Researcher: The target is bacterial large ribosomal subunit protein uL6: MSRIGKQPIIIPTGVEVKIEGQIITVKGPKGEIKQSVIAGILVAKKENELIVAPVKESKQWSKFWGLTRALLHNNIVGVNEGFVKKLEMVGVGYKAAMSDSRTLKIEAGFSHSVMMIVPDGLTATAEKSNITISGFDKQKVGQFAAKIRAIRPPEPYKGKGIRYQGEKVRRKEGKKAAAVK

The starting design is a 73-residue minibinder: DEFMEEAEENLMEQFDEFLKEKGITGNVRRVRRRMRRALRKAAKDGDLIKMIRAAAEVIAEVEAEAEAEAEAQ

A model of the two together, with the target as the first chain:
Amino acid sequence: MSRIGKQPIIIPTGVEVKIEGQIITVKGPKGEIKQSVIAGILVAKKENELIVAPVKESKQWSKFWGLTRALLHNNIVGVNEGFVKKLEMVGVGYKAAMSDSRTLKIEAGFSHSVMMIVPDGLTATAEKSNITISGFDKQKVGQFAAKIRAIRPPEPYKGKGIRYQGEKVRRKEGKKAAAVK
Amino acid sequence: DEFMEEAEENLMEQFDEFLKEKGITGNVRRVRRRMRRALRKAAKDGDLIKMIRAAAEVIAEVEAEAEAEAEAQ
């Protein structure tokens, strides 16, 4: 680990962190998260800095320290800026729209529309073939985005389906098309 | 200043939970005074890293002392 010791987490303006024993409450413009920290990890706060350190220095506790620090940092980022996953739909007639503020309607080549309820703490928007999922809980955002992608994952030949923005879709090289001369 | 006082209070709460978890009931006032003194000494420069390291050192010492007492019985 560095000569500085534990690298502090910067608490941005607008985010409030409260430490109550092993419970860390992180509150910001996008929401509030309560995080429990395992025994053997110490947390302290000063002004705009949050320091996380293990009681014991070892390989095992270095890993627990790193995981705890990452969780708290993600909580701070999430309540301040939020986490976003963007999805795109590829295919003729593939589209998404919000049926209401909590219901996402997806047209992905089925004989019926797929209706999904947006979980509490998340916000979804859809425009033509683009879907944006946002929220302050990184795991919830990712899980919901994964559920949407799973409705129609990208297929390997034409790349049709729902993918993450920028996702590399491996396409099989097919033999040359006999219909194209 | 008030940030260092808040940090002291937070670390004292974490220490109290450690004592409960370890079942340490004897000399609680003594070990709490020891922790508070260590935290205040470390806080003189306003360095939170020194405070948290001081807390970790006291916890490790108290844990070792409690284990030694249990084995002596």

How does it sit?

Modeller: Structures and binding outcomes here are all computed, not measured. Binder helices 1 and 3 lie against the target's strands and loops. The binder's Leu11, Leu48, Ile52 and Ile59 cover a hydrophobic patch including target Leu42, Ala44 and Ile51, while its Glu6 and Glu63 form salt bridges with target Lys45 and Lys56.

Researcher: With binder Ala60 to Lys, does the variant hold on as well as before?

Modeller: Yes, and it is predicted to hold better. Alanine on helix 3 makes no lasting contact, and lysine only grazes target Val55, so the contacts hardly explain the gain. This becomes the baseline.

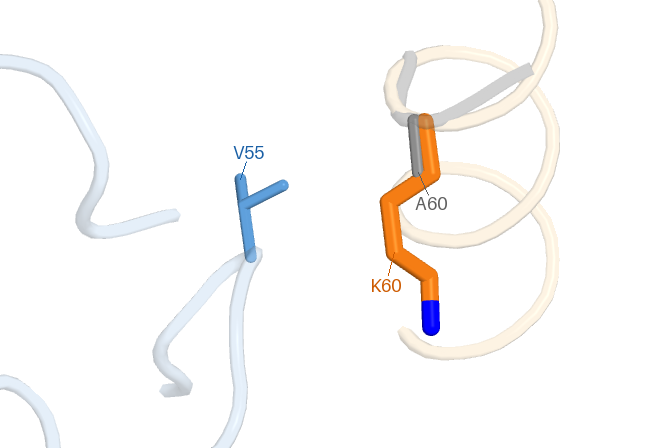
Ala60 to Lys beside target Val55, with the old side chain gray, the new one orange and target residues blue. Throughout, dashed lines are the polar contacts of just the one model drawn; only those that persist from model to model count as bonds in the text.

Researcher: Up, down or flat: how does Glu63 to Asp affect binding?

Modeller: Down, in the prediction. Aspartate keeps the charge but is one carbon shorter, apparently too short to maintain the salt bridge to target Lys56. Glu63 stays.

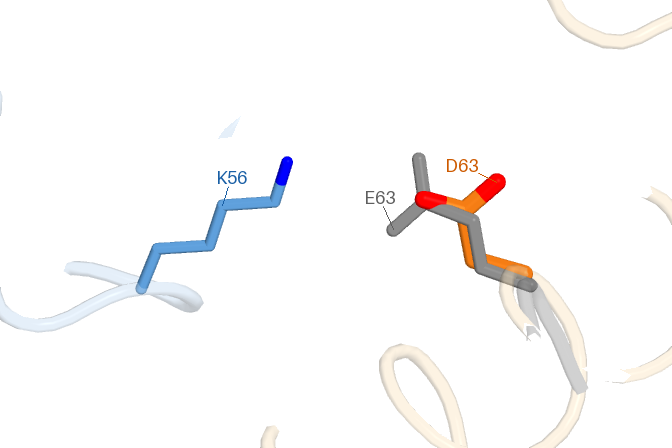
Glu63 to Asp beside target Lys56.

Researcher: How does Ile52 to Ala change affinity?

Modeller: It is expected to fall sharply, and no reliable bound structure emerges. Isoleucine on helix 3 nestles among target Leu42, Val43, Ile51 and Ala53. Alanine probably leaves a hollow in that hydrophobic centre, so Ile52 stays.

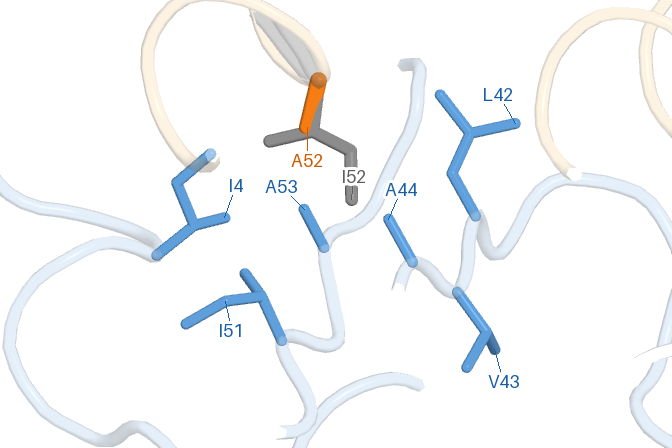
Ile52 to Ala, overlaid on the earlier pose, with target Leu42, Val43, Ile51 and Ala53.

Researcher: Does the binder hold on as well with Glu13 to Gly and Gln14 to Asn together?

Modeller: No, its predicted hold is far weaker and its placement uncertain. In the baseline, these helix 1 residues hydrogen-bond to the backbone of target Gly21 and Val43, respectively. This variant alone cannot apportion blame, and the pair is dropped.

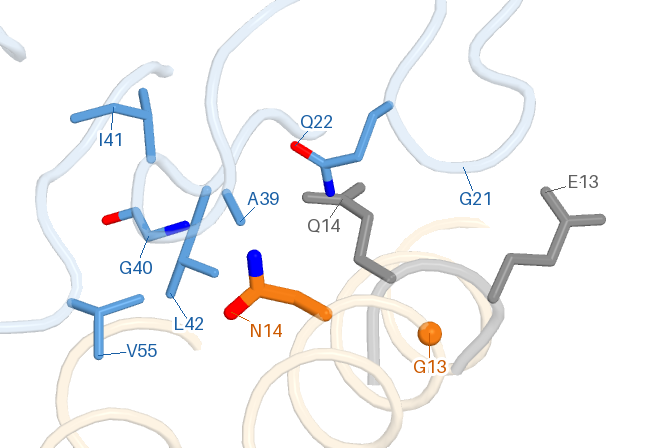
Glu13 to Gly and Gln14 to Asn near target Gly21, Gln22 and Leu42.

Researcher: Up, down or flat for Glu13 to Gly alone?

Modeller: Up, as modelled, and Gly13 joins the baseline. The hydrogen bond to target Gly21 disappears, while binder Asn10 switches its hydrogen bond from the backbone of target Ile19 to that of Lys45. That leaves the gain unexplained, but the result implicates Asn14 in the previous loss, at least alongside Gly13.

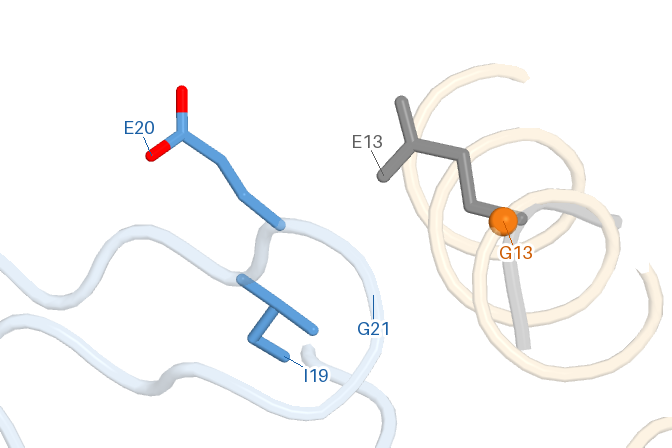
Glu13 to Gly near target Ile19, Glu20 and Gly21.

Researcher: What does Glu17 to Tyr do to affinity?

Modeller: It raises the predicted affinity. Glutamate on helix 1 rests against target Gly21 and Gln22, whereas tyrosine spans target Gln22 and Ala39. Its broad ring may cover these uncharged loop residues better than a carboxylate does. Tyr17 is carried forward.

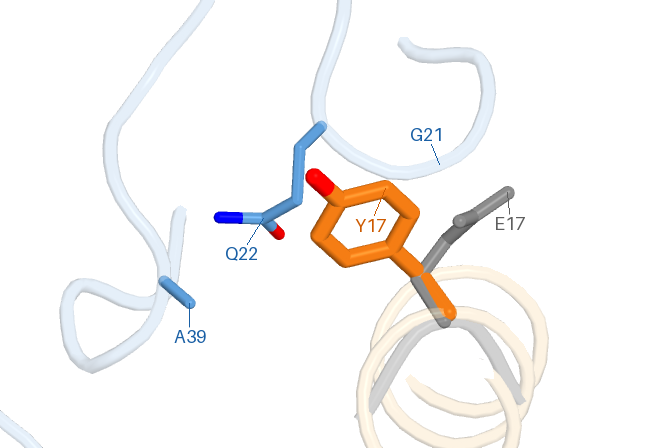
Glu17 to Tyr near target Gly21, Gln22 and Ala39.

Researcher: With Leu11 to Tyr and Lys60 to Asn, does it hold as well?

Modeller: No, far less well by prediction, with no dependable pose. In the baseline, Leu11 meets target Ala44 and Lys60 meets target Val55. Tyrosine may be too bulky against the strand, but neither change is isolated. Neither is kept.

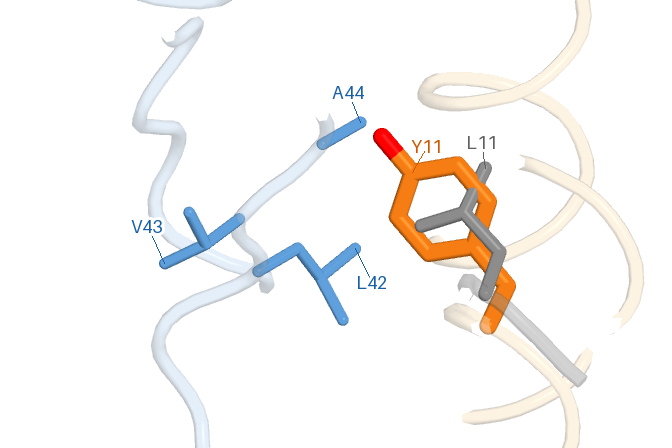
Leu11 to Tyr near target Leu42, Val43 and Ala44.

Researcher: Is binding up, down or flat with Asn10 to His?

Modeller: Flat, as computed. Histidine on helix 1 keeps the contact with target Ile19 and adds target Lys45, without evident benefit. The baseline keeps Asn10.

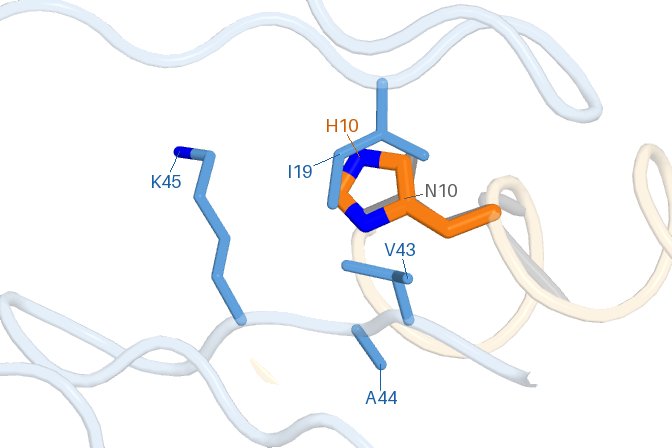
Asn10 to His near target Ile19 and Lys45.

Researcher: How does Met4 to Glu change affinity?

Modeller: The prediction leaves it about the same. Methionine, early in helix 1, leans on target Lys46. Glutamate finds no stable partner despite its complementary charge, suggesting this contact matters little. Met4 remains.

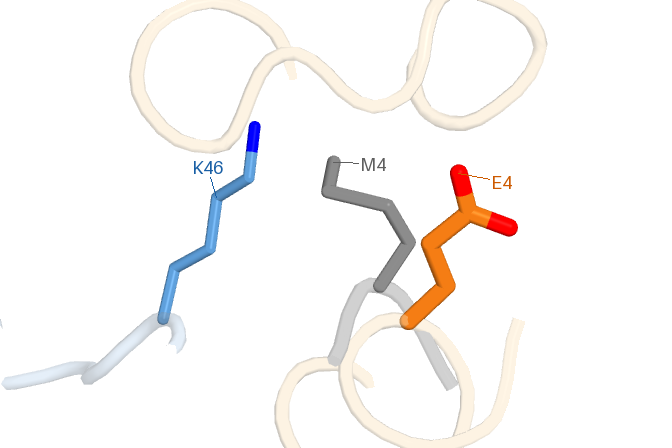
Met4 to Glu beside target Lys46.

Researcher: Does the Glu6 to Asp variant hold on as well?

Modeller: Yes, about as well in the prediction. The shorter side chain loses the salt bridge to target Lys45. Either that bridge contributes less than Glu63's, or packing shifts elsewhere compensate. The baseline is unchanged.

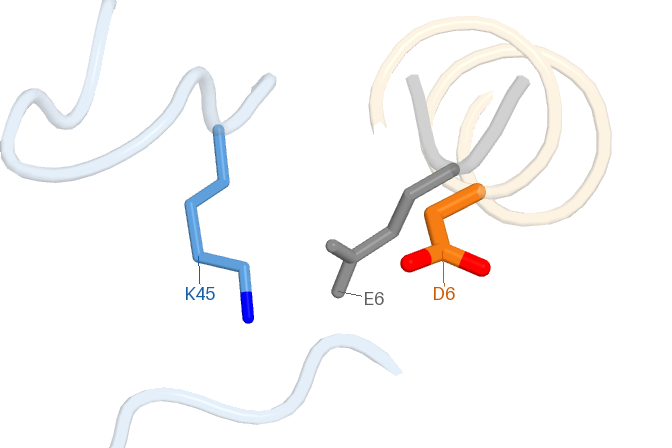
Glu6 to Asp beside target Lys45.

Researcher: Up, down or flat for Gln14 to Ala?

Modeller: Predicted binding is flat. Glutamine lies against target Gly21, Leu42 and Val43, hydrogen-bonding to the last one's backbone, while alanine only skims the surface. That bond looks dispensable here, so the earlier trouble may lie with asparagine itself, perhaps its poor helix propensity beside Gly13. Gln14 stays.

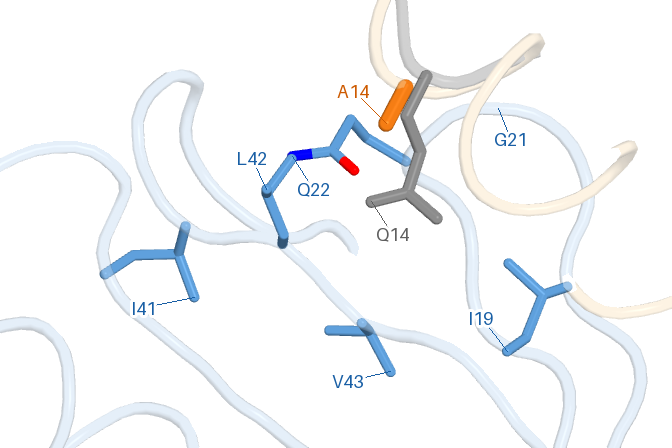
Gln14 to Ala near target Gly21, Gln22, Leu42 and Val43.

Researcher: What happens to affinity with Phe3 to Leu?

Modeller: Little change is expected. Phenylalanine at the tip of helix 1 touches target Lys46 and Glu47, and leucine retains only the latter. The ring seems unnecessary, though the baseline keeps it.

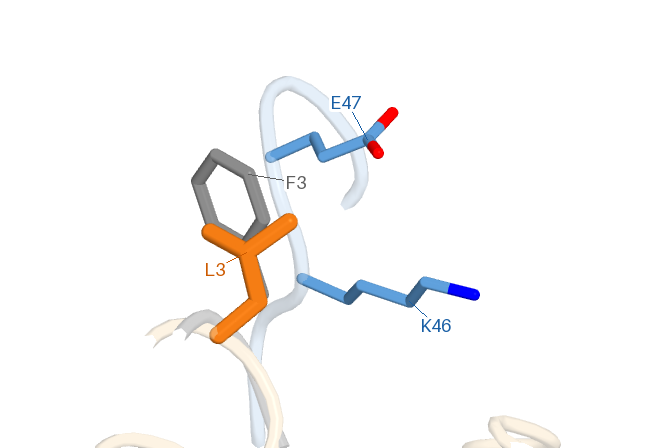
Phe3 to Leu near target Lys46 and Glu47.

Researcher: With Glu21 to Ala and Gly46 to Gln, does it hold as well?

Modeller: Yes, and the modelled hold improves. Binder position 21, on helix 1, only brushes target Ala39 either way, and loop position 46 loses its backbone hydrogen bond to target Lys46. Elsewhere, binder Leu11 gains target Leu42, and binder Ile52 and Arg53 gain target Ile4. That resettling might help, but neither change can be credited alone. Both enter the baseline.

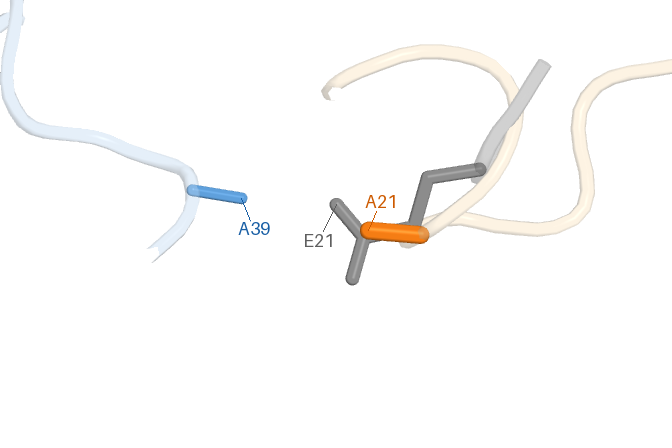
Glu21 to Ala beside target Ala39.

Researcher: Up, down or flat with Leu48 to Val?

Modeller: Flat, by prediction. Leucine on helix 3 reaches target Ala44, Lys46 and Ile51, while the smaller valine keeps only target Lys46. The contacts do not explain this tolerance. Leu48 remains.

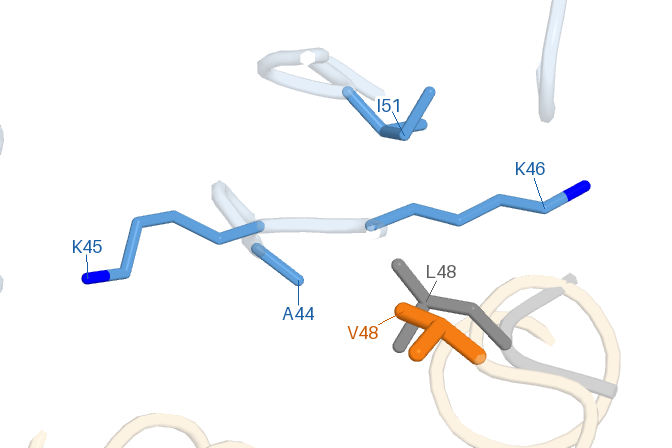
Leu48 to Val near target Ala44, Lys46 and Ile51.

Researcher: How does Ile49 to Phe change affinity?

Modeller: It lowers the computed affinity. Isoleucine fits against target Ile4 and Ile51; phenylalanine trades the former for target Lys6. Binder Ile52 and Arg53 also lose target Ile4, suggesting the ring nudges helix 3 away from it. Ile49 stays.

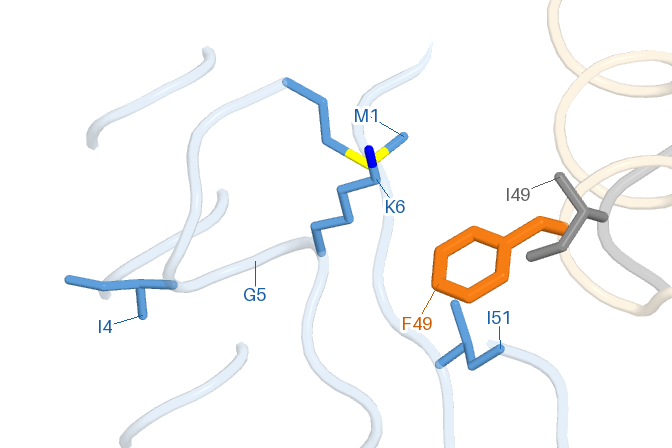
Ile49 to Phe near target Ile4, Lys6 and Ile51.

Researcher: Does the Leu11 to Pro variant hold on as well?

Modeller: No, predicted binding is far weaker, with no trustworthy placement. Leucine sits against target Leu42. Proline lacks the backbone hydrogen a helix needs and probably distorts helix 1 at the interface. Leu11 stays.

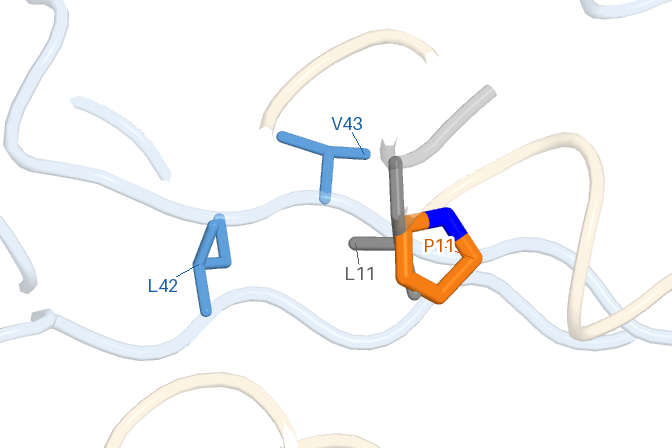
Leu11 to Pro near target Leu42 and Val43.

Researcher: Which design ranks best overall?

Modeller: The one carrying Glu13 to Gly, Glu17 to Tyr, Glu21 to Ala, Gly46 to Gln and Ala60 to Lys. It has a confidently modelled interface and is predicted to bind far better than the start.

Its sequence is: DEFMEEAEENLMGQFDYFLKAKGITGNVRRVRRRMRRALRKAAKDQDLIKMIRAAAEVIKEVEAEAEAEAEAQ

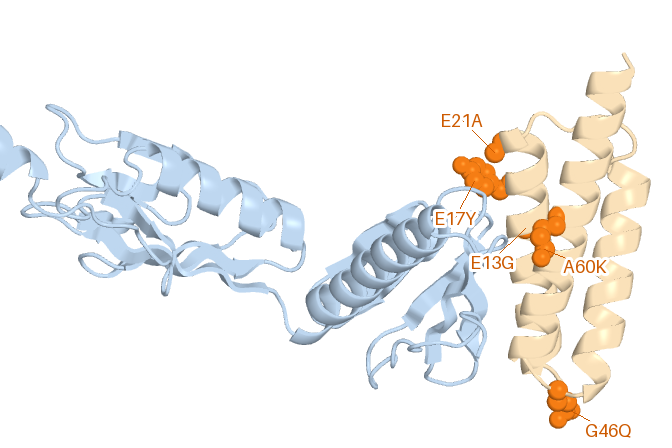
The final complex, with the target pale blue, the binder pale orange and side chains that differ from the start as orange spheres.

Researcher: What does this target want from a binder?

Modeller: The predictions favor well-fitted aliphatic side chains over target Ile4, Leu42, Ala44 and Ile51: isoleucine at binder positions 49 and 52, and probably leucine at 11. Around that core, they favor tyrosine at 17, lysine at 60, glycine over glutamate at 13, Ala21 together with Gln46, and a glutamate at 63 long enough to reach target Lys56.

Binder positions 3, 4, 6, 10, 14 and 48 each tolerate a substitution, so a visible contact need not be essential. The predictions argue against shrinking Ile52, shortening Glu63, or placing phenylalanine at 49, proline at 11, or asparagine at 14 beside Gly13.